The surface this nanobody covers on the protein component of Campylobacter ribonuclease P is mostly a helix and the strands beside it, where aromatic and aliphatic side chains lie among lysines.

Target sequence: MKINKFDSISDAKEFSRVYQNAKKWHCDLAIVYFLESDTSRFAAVASKKIGKAVVRNRVKRVFRAAFSTLSSELKNGIYIFIAKSGADKVPFDKICKNFKWALKRMDSIKQ

Starting nanobody: EVQLLESGGGLVQPGGSLRLSCAASGFTFSDYFTSWVRQAPGKGPEWVSGIFEIVGMIYYADSVKGRFTISRDNSKNTLYLQMNSLRAEDTAVYYCAKRSYNGPASGFDYRGQGTLVTVSS

Predicted structure:
Amino acid sequence: MKINKFDSISDAKEFSRVYQNAKKWHCDLAIVYFLESDTSRFAAVASKKIGKAVVRNRVKRVFRAAFSTLSSELKNGIYIFIAKSGADKVPFDKICKNFKWALKRMDSIKQ
Amino acid sequence: EVQLLESGGGLVQPGGSLRLSCAASGFTFSDYFTSWVRQAPGKGPEWVSGIFEIVGMIYYADSVKGRFTISRDNSKNTLYLQMNSLRAEDTAVYYCAKRSYNGPASGFDYRGQGTLVTVSS
């Protein structure tokens, strides 16, 4: 699913390259990866510890929505957000604030 | 306080097998993308395989896919690499490696001293 200029991540090799090379930030709700690149892609991933598939899919949709609120402010690159245990219970506005804080620390925000 | 110790290397004939181990302390493997990286004489480091348990994914370089198997034992805090059908080009020092908690964009920050695998007739 495309979010603004950000396409989905297409294959396992792209995930692996990001995990090997990207900046990484642990916050309470998520592990955030950012790899600066001319191409722009986004993926929401859910920890297996969150629960059943329906709960994990709901968290991924919420993460995509939160990312969408910030996407116009972001540098080009590849972003992966991995939802941690408990993220399914956090209010949307807190998710957005956490995302923005993490992304700012990773130097992901446009000047 | 992060420590990684590789073992299990040795001399083996082509077609043979070895199992490498990496004992770790100072962190929990399940929260990190952890990898095996190898370096052949006179060459740069080559990523071989990685495991990211929190997302349930395992990844392999094309050069080893189907021959090598990465695994872990969380009760022993140990990472493994089962290497089968070994070839001369697999000769290298093998390191287990991880990224720091909030690290730079390049490379792995932590690795052990490595274990030498020599594949020779």

The target's helix presents A12, F15, S16, Y19 and Q20, while its strands offer K24, W25 and H26 along with the hydrophobic I31, Y33, V45 and I82. Numbering runs sequentially along each chain, not by an antibody scheme. Every structure and binding outcome here is computed, not measured. Each round makes substitutions in the best nanobody so far, the incumbent.

Round 1 tries F33W+N102Y. The binder's F33, in CDR1, rests against target Y19 and Q20, while N102, in CDR3, touches target W25 and hydrogen bonds to the H26 backbone. The variant is predicted to bind far more loosely than the incumbent. No reliable pose emerges, so crowding by the larger rings is only a guess.

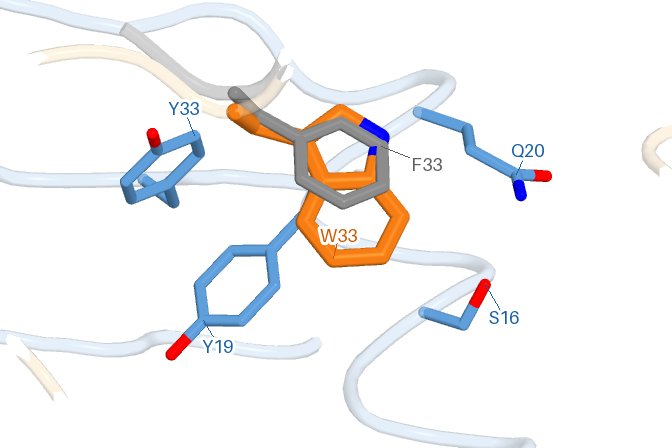
F33W, with the old side chain gray, the new one orange, and target S16, Y19, Q20 and Y33 blue. In every panel, a dashed line is a polar contact in that particular model; the text counts only contacts that most of the models share.

Round 2 combines F33H+Y59I, changing the same CDR1 ring and a CDR2 tyrosine that lies along target A12, F15, S16 and Y19. Predicted binding is much weaker. The complex is uncertain, and either a more polar ring or a shorter side chain could spoil the fit against the helix.

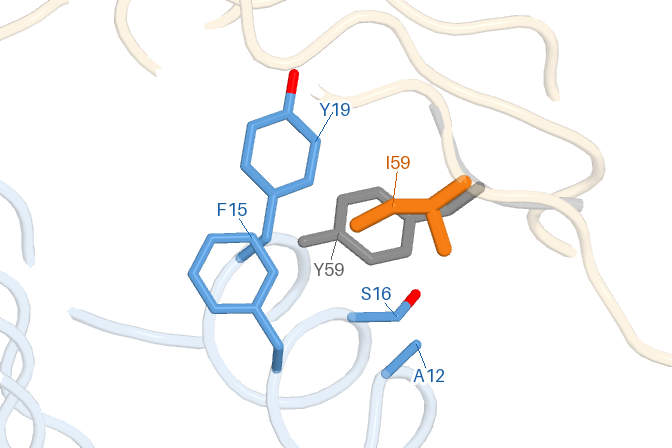
Y59I beside target A12, F15, S16 and Y19.

Round 3 makes F52L in CDR2, where phenylalanine meets target Y19, Y33 and I82. The computed effect is unfavorable. There is no dependable pose, but a short, branched leucine may be unable to span those residues.

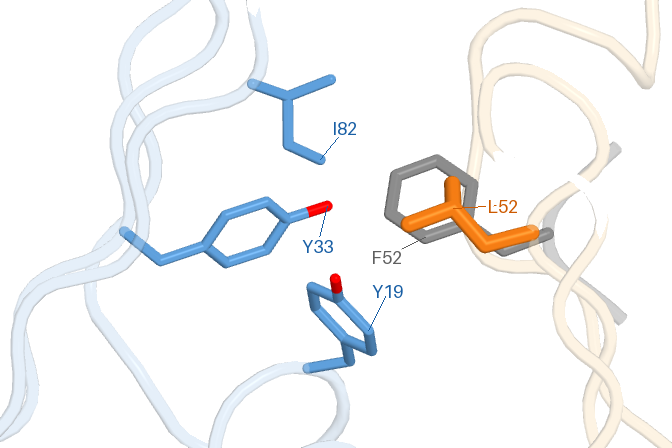
F52L with target Y19, Y33 and I82.

Round 4 tests I54W+R99T. In CDR2, I54 touches target S47 and shares a backbone hydrogen bond with K48; in CDR3, R99 hydrogen bonds to the target backbone at Q20 and A22. Interaction is expected to be strongly disfavored. The variant cannot be placed with confidence, and added bulk or lost hydrogen bonds could each be responsible.

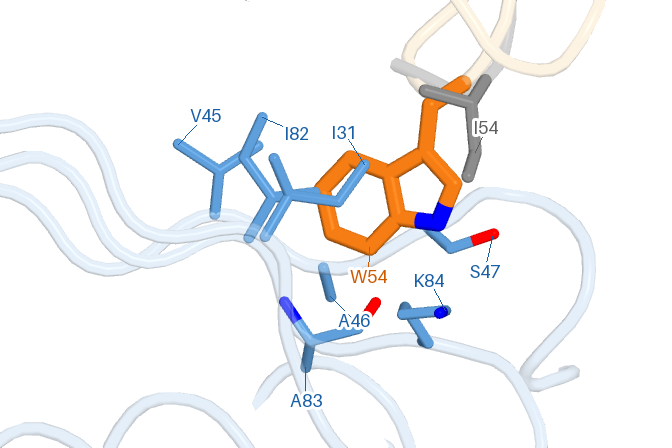
I54W laid onto the earlier design's pose, near target I31, V45, S47 and I82.

Round 5 makes D31Y in CDR1, where aspartate only grazes target H26 and I31. The nanobody is predicted to bind more tightly, and this variant becomes the incumbent. The tyrosine brushes the same residues plus K49, and the binder's R99 gains a backbone hydrogen bond to target K24. A ring may suit this partly hydrophobic spot better than a charge, though such light contacts explain little.

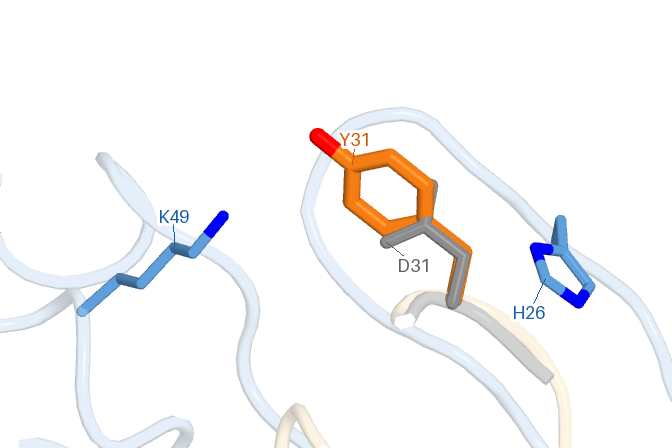
D31Y with target H26 and K49.

Round 6 tries F33L, replacing the ring against target Y19 and Q20 with an aliphatic side chain. It is modeled as a far looser binder than the incumbent. No trustworthy pose results, but this lone substitution suggests that hydrophobicity is not enough here.

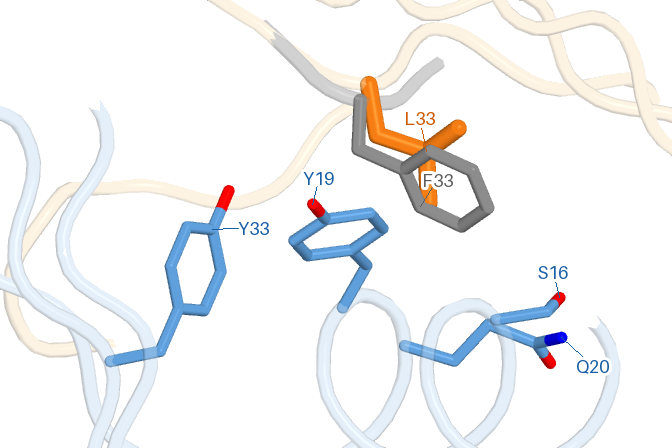
F33L near target S16, Y19, Q20 and Y33.

Round 7, F33D+N102D, puts acids where the binder touches target Y19 and Q20, and W25, respectively. Modeled binding is much weaker, with no settled pose. Burying a charge against aromatic residues is generally costly, and that could apply at either site.

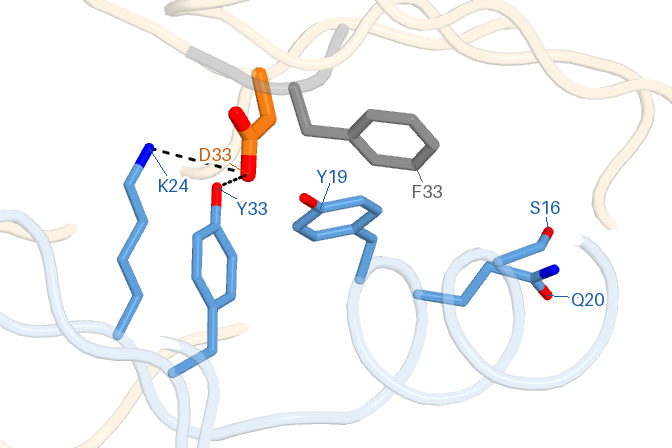
F33D among target S16, Y19, Q20, K24 and Y33.

Round 8 pairs I58T+Y101D. In CDR2, I58 has no lasting contact with the target; in CDR3, Y101 just skims target K24. The predicted effect is favorable, and both substitutions join the incumbent. D101 forms a salt bridge with target K24 and a hydrogen bond to H26. The binder's Y31 settles against target H26 and I31, and I54 against I31, although R99 loses its backbone bond to K24. Since T58 still makes no steady contact, the charge pairing is the likelier cause, but neither substitution is tested alone.

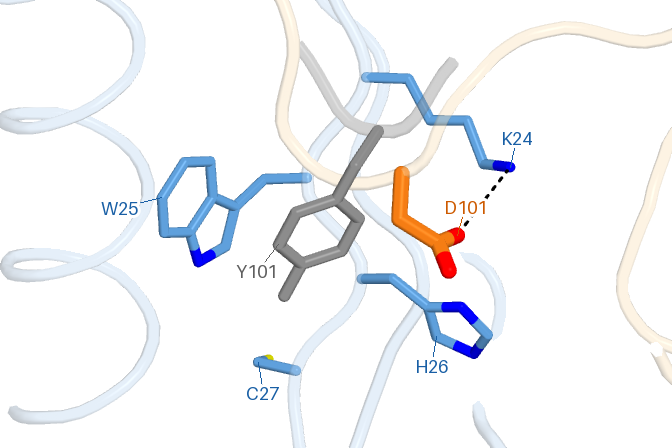
Y101D with target K24, W25, H26 and C27.

Round 9 makes F33N, offering target Y19 and Q20 a small amide in place of the ring. Interaction is predicted to be heavily disfavored. The binding geometry is unresolved; presumably asparagine cannot replace a broad nonpolar face.

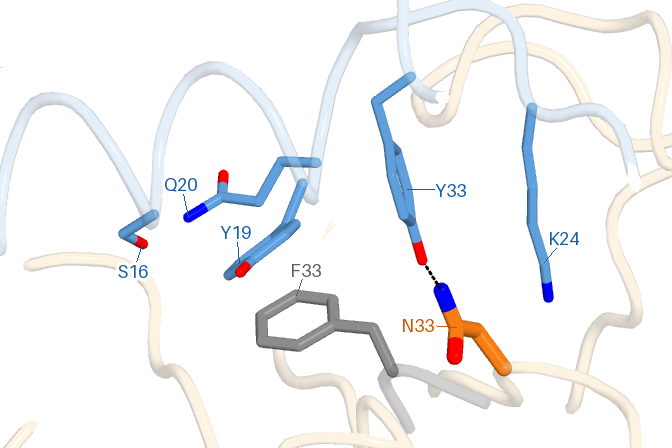
F33N beside target S16, Y19, Q20, K24 and Y33.

Round 10 tests F52M, at the ring touching target Y19, Y33 and I82. The nanobody is expected to bind about as before, so the incumbent stays. Methionine keeps those partners, perhaps because it reaches farther and bends more freely than leucine. Elsewhere, the binder's E53 gains a salt bridge to target K48 and R99 meets Q20, while I54 loses target I31 and V55 loses I82.

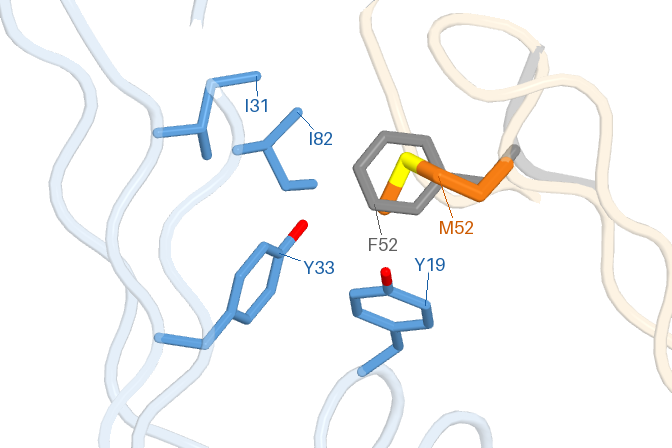
F52M with target Y19, I31, Y33 and I82.

Round 11 changes CDR1 neighbors with Y32W+F33M. Y32 lightly touches target K24 and H26, and F33 sits against Y19 and Q20. The variant is predicted to bind far more loosely than the incumbent. M33 keeps the ring's partners, W32 grazes only K24, and the binder's F108 loses contact with target Q20. These modest shifts do not explain so large a drop.

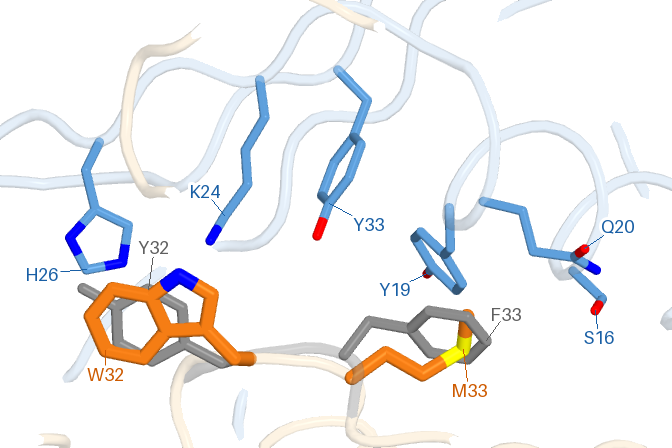
Y32W+F33M near target Y19, Q20, K24 and H26.

Round 12 makes R99Y, replacing the arginine that hydrogen bonds to the target backbone at Q20 and A22. Computed binding is much weaker. No pose is reliable, but tyrosine plausibly lacks the flexible reach and multiple hydrogen bond donors this backbone calls for.

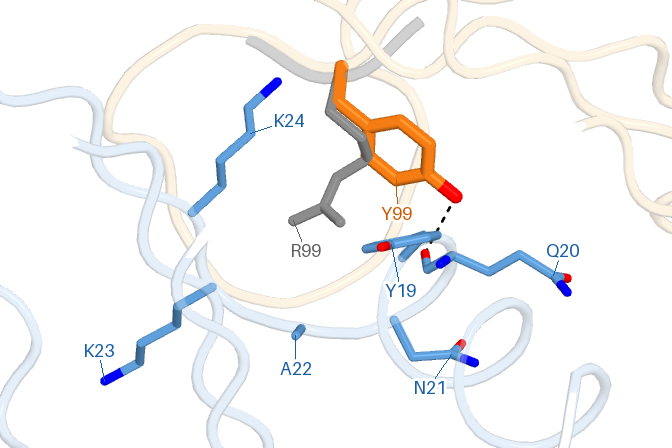
R99Y beside target Y19, Q20, N21, A22 and K24.

Round 13 tries Y32N+S100M. Y32 skims target K24 and H26, and S100, in CDR3, hardly reaches K24. The nanobody is expected to bind more tightly, and the pair is carried forward. N32 hydrogen bonds to target K24, while M100 has no consistent partner. The binder's R99 now also lies against target Q20 and N21, and D101 against K24. The new bond or a better seated CDR3 could account for the gain, and the credit cannot be divided.

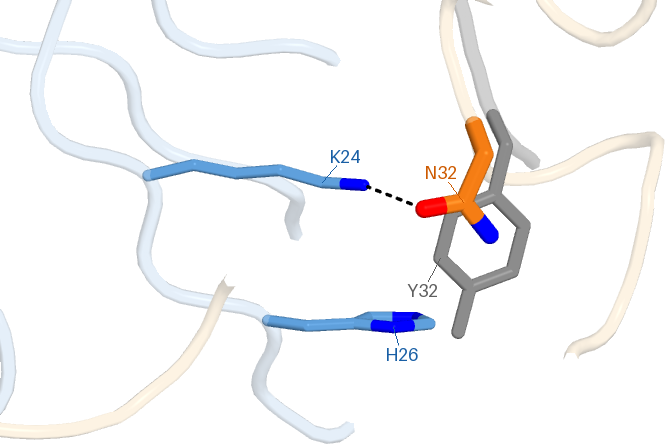
Y32N with target K24 and H26.

Round 14 combines Y59Q+N102S. Y59 covers target A12, F15, S16 and Y19; N102 touches target W25 and hydrogen bonds to the backbone at K24 and H26. Interaction is expected to be disfavored. Q59 retains only A12 and S16, and S102 merely brushes K24 and W25. The binder's M57 takes up target F15 and Y19, and I54 regains its backbone bond to K48, but Y31, I54 and D101 each lose some packing. Either shortened side chain could be the cause.

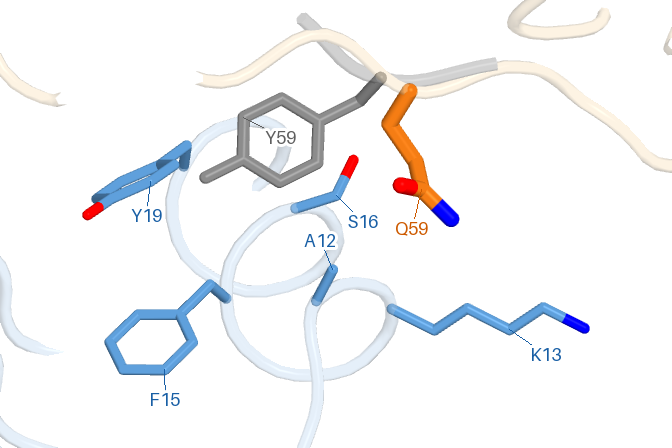
Y59Q along target A12, K13, F15, S16 and Y19.

Round 15 tests Y59L+S106G, changing that same helix-covering tyrosine and a CDR3 serine with no stable target contact. The modeled effect is unfavorable. G106 gains a backbone hydrogen bond to target N21, but leucine, like glutamine, gives up F15 and Y19. The binder's M57 and I54 respond as in the previous round, while R99 and D101 lose some packing. The repeated pattern suggests that M57 is an incomplete stand-in for the ring.

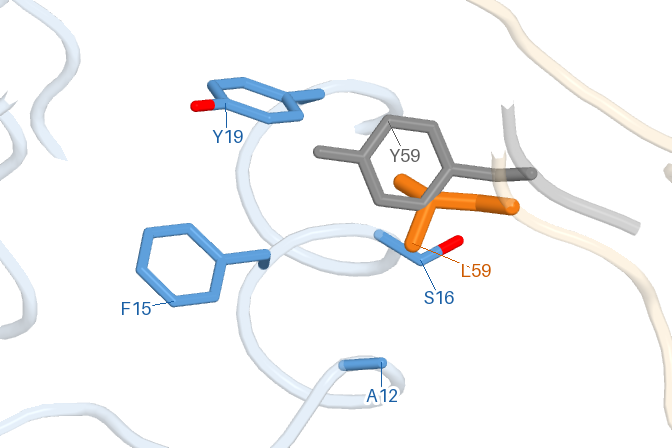
Y59L along target A12, F15, S16 and Y19.

Round 16 makes R99E+D101P. R99 hydrogen bonds to the target backbone from Q20 to A22, and D101 holds the salt bridge to K24. Predicted binding is far looser than the incumbent's, and the pose is uncertain. Glutamate cannot donate arginine's hydrogen bonds, while proline removes a charge and constrains the loop, so both may contribute.

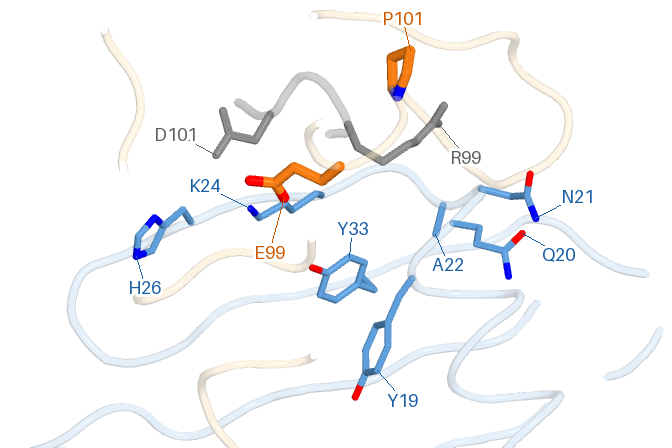
R99E+D101P laid onto the earlier design's pose, near target Q20, N21, A22, K24 and H26.

The best design overall is the incumbent from round 13, carrying D31Y+Y32N+I58T+S100M+Y101D. It is predicted to bind far better than the start, with a confidently modeled interface.

Final nanobody: EVQLLESGGGLVQPGGSLRLSCAASGFTFSYNFTSWVRQAPGKGPEWVSGIFEIVGMTYYADSVKGRFTISRDNSKNTLYLQMNSLRAEDTAVYYCAKRMDNGPASGFDYRGQGTLVTVSS

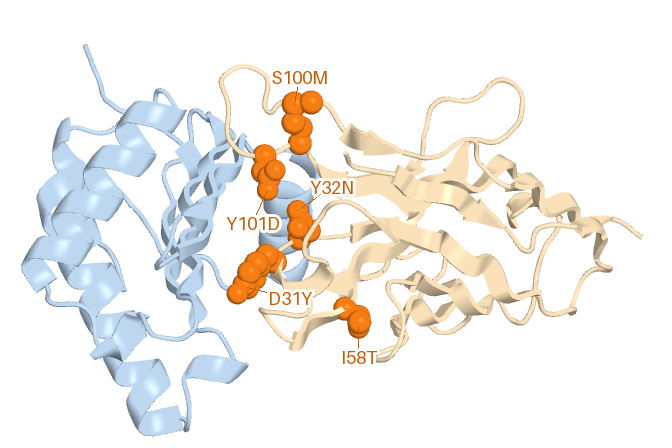
The final complex, with the target pale blue, the binder pale orange and the side chains that differ from the start as orange spheres.

For this target, the predictions favor aromatic cover for the helix: phenylalanine at binder position 33 against Y19 and Q20, and probably tyrosine at 59, although that position only changes alongside another. Position 52 accepts phenylalanine or methionine against target Y19, Y33 and I82, with the binder's I54 and V55 extending the hydrophobic contact. Framework W47 touches target Q20 and D62 pairs with K13, but neither is tested.

Along the target's Q20 to H26 stretch, the predictions favor arginine at binder position 99 to bond with the backbone and tyrosine at 31 against H26. With less certainty, since the evidence comes from paired substitutions, they favor asparagine at 32 and aspartate at 101 around target K24, and asparagine at 102 beside W25. They argue against replacing the binder's F33 or R99, putting leucine at 52, or trading the ring at 59 for a smaller side chain.